Our starting design is a 123-residue nanobody, modelled with all three of its binding loops, the CDRs, against a desulfoferrodoxin homolog.

The target: MTEVMQVYKCMVCGNIVEVVHAGRGQLVCCGQPMKLMEVKTTDEGKEKHVPVIEREGNKVYVKVGSVAHPMEEQHYIEWIEVIDDGCVHRKQLKPGDEPKAEFTVMSDRVSARAYCNIHGLWQSG

The starting binder: QVQLVESGGGLVQAGGSLRLSCAASGRTDGVFLTGWFRQAPGKERESVAAIDNDGSYTHYADSVKGRFTISRDNSKNTVYLQMNSLKPEDTAVYYCAARAYVGGGGRRIKDYWGQGTQVTVSS

The two are predicted to dock like this:
Amino acid sequence: MTEVMQVYKCMVCGNIVEVVHAGRGQLVCCGQPMKLMEVKTTDEGKEKHVPVIEREGNKVYVKVGSVAHPMEEQHYIEWIEVIDDGCVHRKQLKPGDEPKAEFTVMSDRVSARAYCNIHGLWQSG
Amino acid sequence: QVQLVESGGGLVQAGGSLRLSCAASGRTDGVFLTGWFRQAPGKERESVAAIDNDGSYTHYADSVKGRFTISRDNSKNTVYLQMNSLKPEDTAVYYCAARAYVGGGGRRIKDYWGQGTQVTVSS
């Protein structure tokens, strides 16, 4: 059974998917179950991975993390997203980009997630 | 690149146990999956078990579930395969393999292989 917003990765080919509609089945890729990327908040490495949110009115500035994460070809933040009630804002990043993003939001409260290709999925408090 | 060195193979009686080790060195920071494969004489190489870089994901072949356990010690950059209740059918050369991102903005993936270690299970 899946839940909306879950992120799954194929550990064989590297395909990553995000669930937009939940179902009862198991996600399979390359002949085996996909890995559910559980959200991390307090694990080792949190200083470079947990997104930090600063808000000015309807603008949200996110950096990853309180210490900037490396943005190298083999190890980088692949995307930053902000969850804004029922809306998901996502900025895809490349090696060499700064590990930060800016979004315009509608809700009073937002949360942010960042995905590291090596260390997985991390979420703000 | 990534170098993998297996150890712990040997001769063991059916029902016995062995623990294989795979020590990784070199540029390991792009590795996201490490696992064990085996190849018996005259057979194709087959996946045995796999573990991700933080140990939160494991996968086992049906033939070894409940008998083999994969684990890791990140302080030693080493992955282990604990093999219990061994059967003659487990006789094979066991290979450690690591899957790593190597470039292309994370789109290029390369597999690195160890030299293999022989496991022989006598009846």

Every structure and every effect on binding here is computed rather than measured. Residues are numbered sequentially along each chain, not by an antibody scheme.

The binder's Phe32, Leu33 and Tyr57 gather around target Met11. In CDR2, Asp52 and Asp54 form salt bridges with target Lys35 and Lys40. In CDR3, Tyr101 reaches target Lys9, Asn117 and Ile118, and a run of glycines passes target Glu73 and Tyr76.

Should Gly105Asn, a mutation in CDR3, make the design bind worse than the start, our running best?

Result: No, predicted binding is about the same. Position 105 hydrogen-bonds to target Glu73 and Tyr76 through its backbone, which asparagine can do too. Binder Tyr101 loses its packing on target Ile118, and binder Gly104 its bond to Glu73, at no evident cost. Glycine stays.

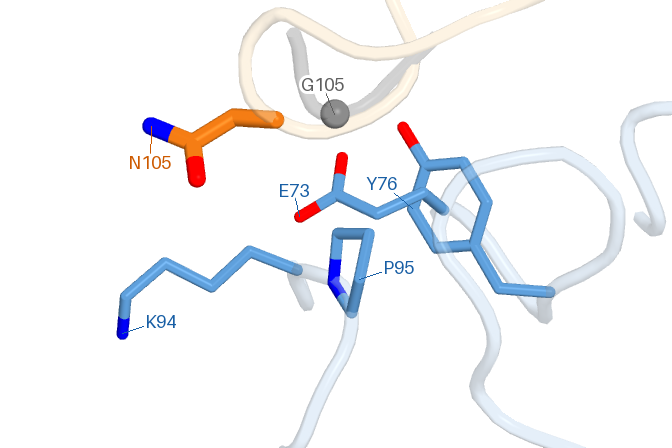
Gly105Asn near target Glu73 and Tyr76, with the old residue in gray, the new in orange and the target's in blue. Each close-up shows one of several predicted models, with close polar atoms joined by dashes; a bond that most other predictions lack is treated as absent in the text.

How does Gly106Phe, one step along the loop, affect the favorability of binding?

Result: It is essentially unaffected in the model. The glycine only grazes target Glu73 and Tyr76, and the new ring finds no lasting partner. Binder Arg107 gains a salt bridge to target Glu78 and a hydrogen bond to Gln92, while binder Gly105 loses its bond to Tyr76. The mutation is not kept.

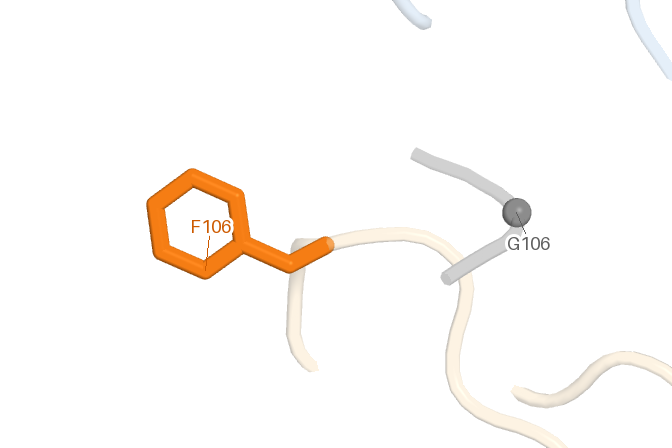
Gly106Phe, with the old binder overlaid on the new pose and no target residue near enough to draw.

What does Phe32Pro, in CDR1, do to binding?

Result: It weakens predicted binding, so phenylalanine stays. Its ring rests on target Met11, whereas the proline variant cannot be placed reliably. Losing that nonpolar contact, constraining the backbone, or both could be responsible.

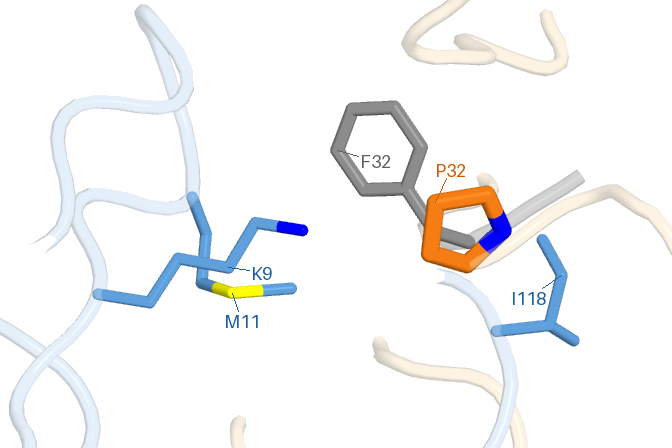
Phe32Pro beside target Lys9, Met11 and Ile118.

Where should Tyr57Ser, in CDR2, rank against the running best?

Result: Far below it in predicted binding. Tyrosine lies against target Met11 and Lys35 and hydrogen-bonds to Gln32 and the backbone of Pro33. The variant has no dependable pose, but serine is presumably too short to span those partners.

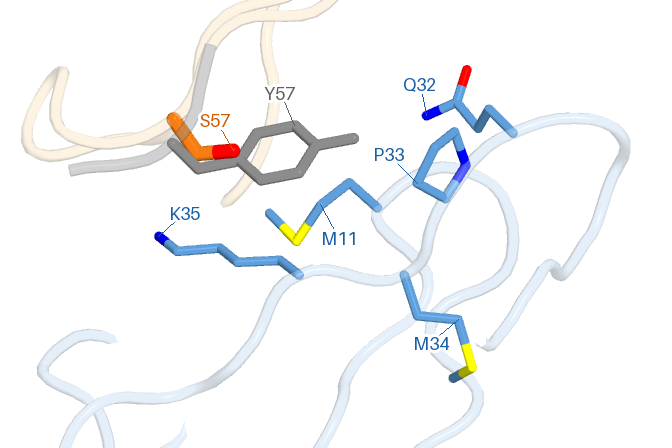
Tyr57Ser with target Met11, Gln32, Pro33 and Lys35.

Back in CDR1, should we expect Phe32Trp to bind worse than the running best?

Result: No, it is predicted to bind better, and it becomes the running best. Tryptophan keeps the contact with target Met11 and adds one with Lys9, plausibly because its larger ring system reaches the hydrocarbon part of the lysine. The gain comes even though binder Tyr57 loses its hydrogen bond to target Pro33.

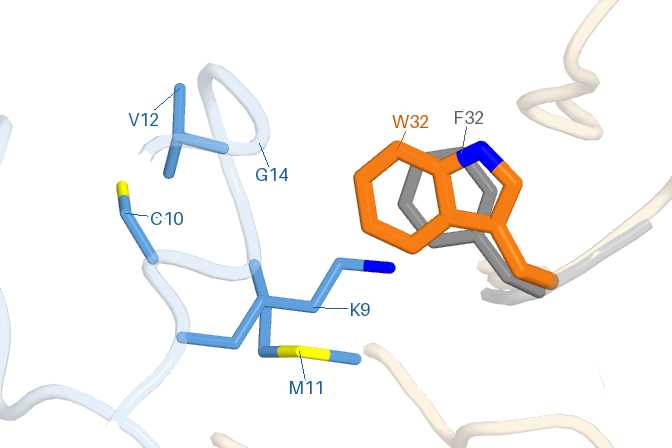
Phe32Trp among target Lys9, Met11 and Val12.

With Trp32 in place, how does the favorability of binding respond to Gly103Lys in CDR3?

Result: The prediction hardly moves, and glycine stays. Lysine settles against target Glu73, which glycine only brushes, but no salt bridge appears. Bringing opposite charges near each other does not guarantee a gain.

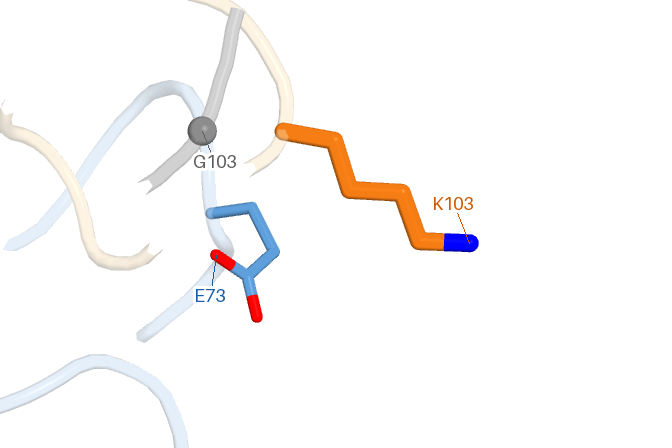
Gly103Lys next to target Glu73.

What happens to binding with Tyr101Gly, in the same loop?

Result: Predicted binding becomes much weaker. The tyrosine's hydrogen bond to target Lys9 goes, along with its packing on Asn117 and Ile118, and binder Gly105 lets go of target Tyr76. The new glycine makes a backbone hydrogen bond to target Gln74, and binder Val102 now leans on target Tyr76 and Asn117, but these apparently cannot replace the aromatic side chain.

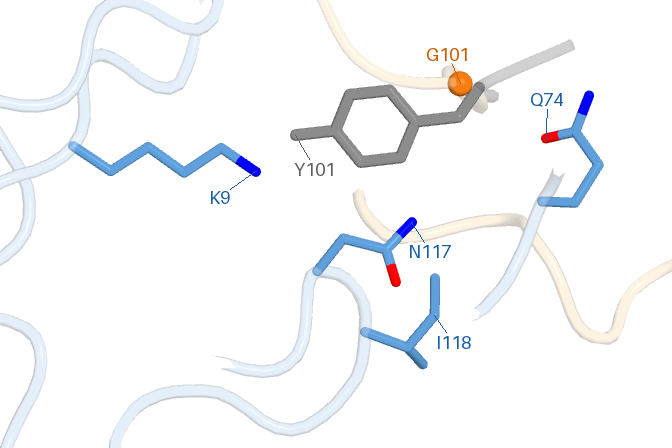
Tyr101Gly with target Lys9, Gln74, Asn117 and Ile118.

How should Asp52Glu, in CDR2, rank against the running best?

Result: Far below it, by prediction. Aspartate forms a salt bridge with target Lys35, and the glutamate variant yields no trustworthy pose. Since the charge is unchanged, the likely problem is fitting a side chain one carbon longer.

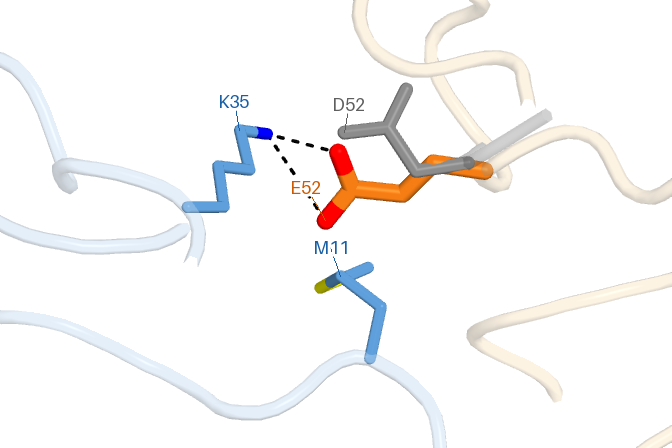
Asp52Glu beside target Met11 and Lys35.

Should the same exchange in CDR1, Asp29Glu, give poorer binding than the running best?

Result: No, the two are predicted to bind about equally, and aspartate stays. It sits close to the like charge of target Glu72, while glutamate instead skims Gln74 and Ile118. Any relief from repulsion seems too small to matter.

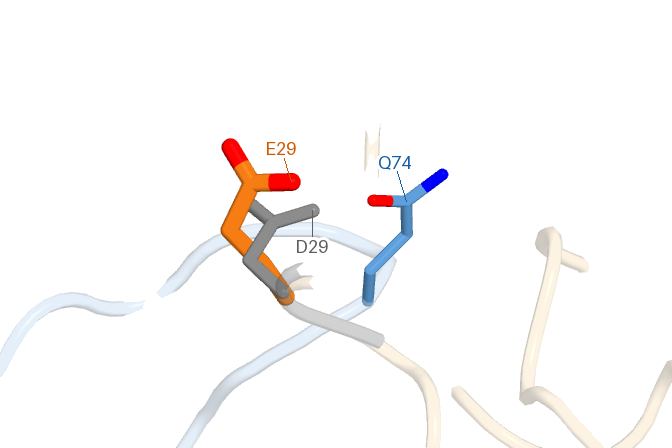
Asp29Glu near target Gln74.

How is the favorability of binding affected by Gly30Ile, next door?

Result: It goes up in the model, and this round's design becomes the running best. Glycine scarcely meets target Gln74 and Ile118, whereas isoleucine packs against Gln74. Elsewhere, binder Arg27 gains a salt bridge with target Glu72, binder Trp32 takes over from Tyr101 on target Ile118, and binder Ile109 meets target Cys13. The benefit may owe much to this wider resettling.

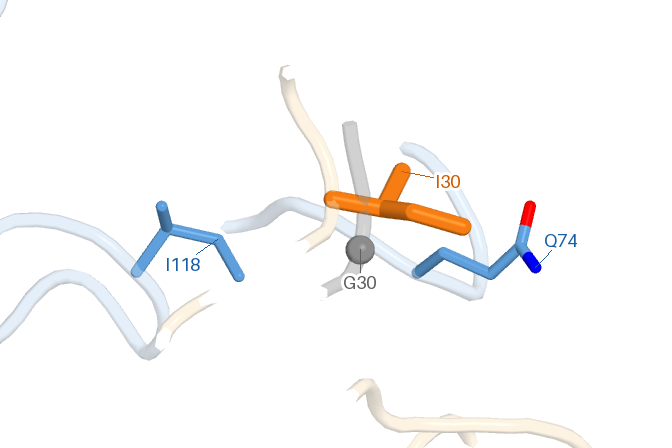
Gly30Ile with target Gln74 and Ile118.

Carrying Ile30 and Trp32 forward, what does Asp54Ile in CDR2 do?

Result: It weakens computed binding. The salt bridge to target Lys40 gives way to a glancing contact, and a nonpolar side chain presumably offers that charged group little in return.

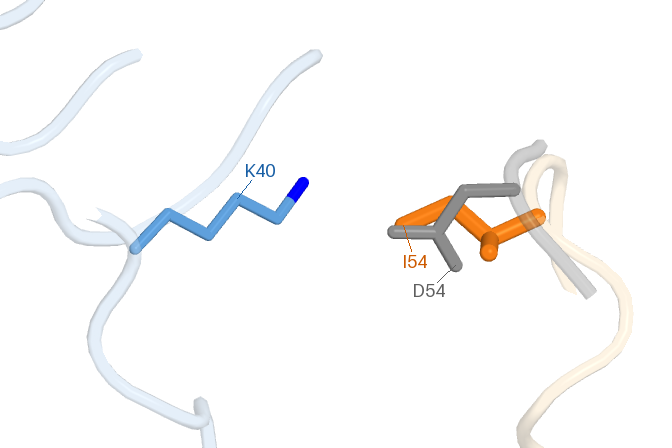
Asp54Ile beside target Lys40.

Where does Asp29Leu, in CDR1, stand against the running best?

Result: Below it in predicted binding. Leucine removes the like charge near target Glu72 but makes only faint contact with His75, Ile118 and His119. Binder Arg27, Tyr57 and Gly105 gain hydrogen bonds, while Trp32 comes off target Ile118. That loss may matter, and since glutamate is tolerated, position 29 may prefer a polar or acidic residue.

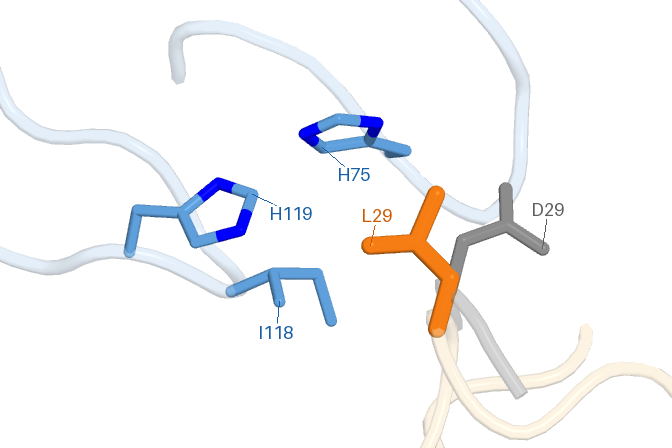
Asp29Leu near target His75, Ile118 and His119.

Should Ile30Ser, also in CDR1, bind worse than the running best?

Result: Yes, it is expected to bind worse. Serine still lies against target Gln74, so that contact alone does not explain the difference. Binder Ile109 leaves target Cys13, although binder Tyr101 returns to target Ile118 and binder Gly105 bonds to target Glu73. Isoleucine's bulk may support a seating that neither glycine nor serine does.

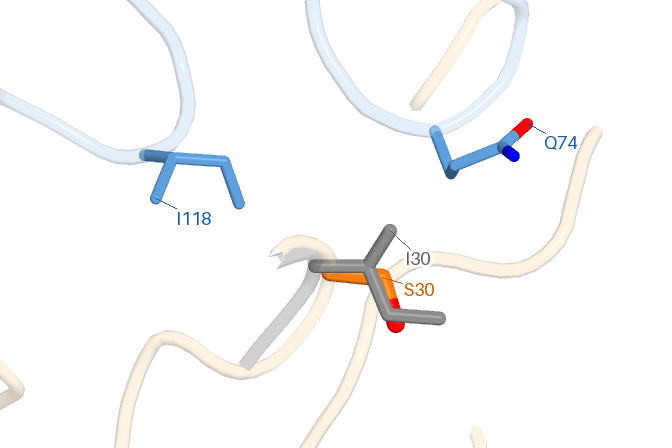
Ile30Ser with target Gln74 and Ile118.

How does Val102Thr, in CDR3, change the favorability of binding?

Result: The model finds little difference, and valine stays. The two side chains are similar in shape and both barely reach the target, valine at Gln74 and threonine at Glu73 and Gln74. Binder Gly105 gains a backbone hydrogen bond to Glu73 without evident benefit.

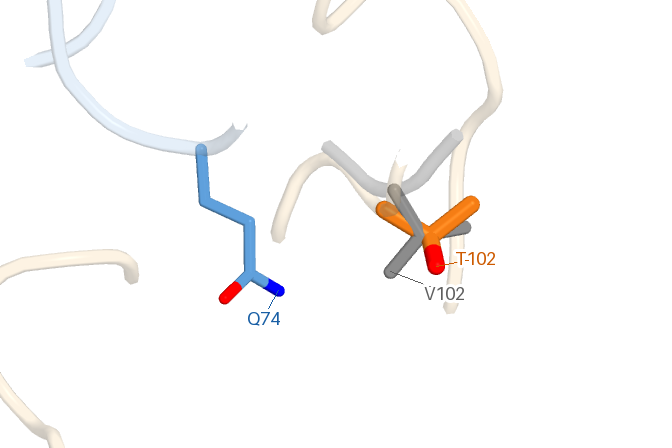
Val102Thr near target Gln74.

And what does Tyr57Gln, in CDR2, do to binding?

Result: It greatly weakens predicted binding. Glutamine still rests on target Lys35 but loses the packing on Met11 and the hydrogen bond to Gln32. New contacts from binder Asp52 to target Lys35 and from binder Gly105 to target Glu73 do not compensate. Taken with serine, this suggests that the position needs the ring's reach and surface, beyond a polar group.

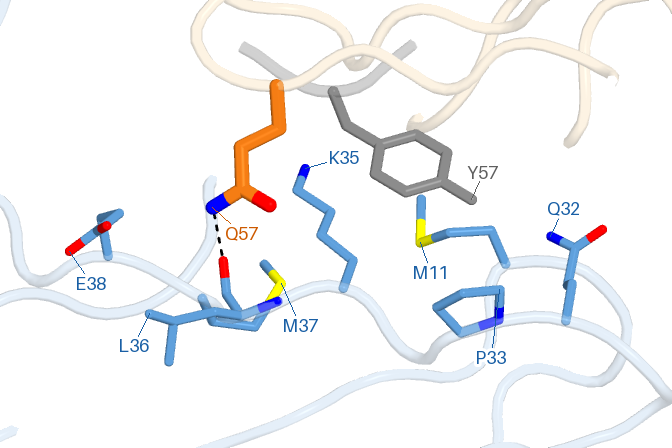
Tyr57Gln among target Met11, Gln32, Pro33 and Lys35.

The best design overall carries Gly30Ile and Phe32Trp. It is predicted to bind far better than the start, with moderate confidence in its modelled interface.

Its sequence: QVQLVESGGGLVQAGGSLRLSCAASGRTDIVWLTGWFRQAPGKERESVAAIDNDGSYTHYADSVKGRFTISRDNSKNTVYLQMNSLKPEDTAVYYCAARAYVGGGGRRIKDYWGQGTQVTVSS

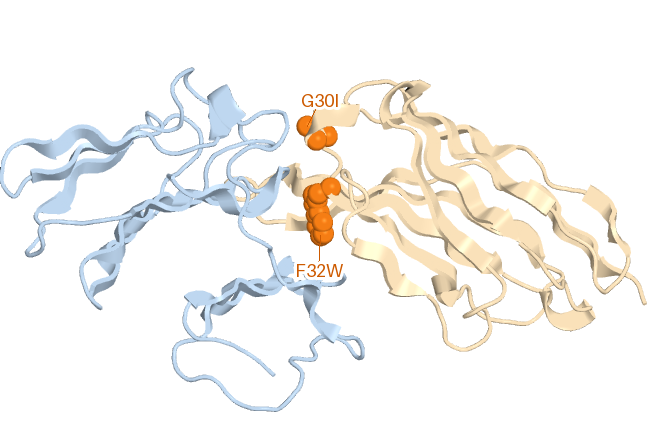
The final complex, with the target in pale blue, the binder in pale orange, and the Gly30Ile and Phe32Trp side chains as orange spheres.

So what does this target want from a binder? The predictions favor large aromatic side chains: Trp32 across target Lys9, Met11 and Ile118, Tyr57 on target Met11, Gln32 and Lys35, and Tyr101 at target Lys9 and Asn117. They favor aspartates at binder positions 52 and 54, facing target Lys35 and Lys40, with length mattering as well as charge at 52. At binder position 30, beside target Gln74, they prefer bulky, nonpolar isoleucine to glycine or serine.

By the same predictions, avoid trading those aromatics for smaller residues, lengthening Asp52, or making Asp54 or Asp29 hydrophobic. The mutations tried at binder positions 102, 103, 105 and 106 make little predicted difference.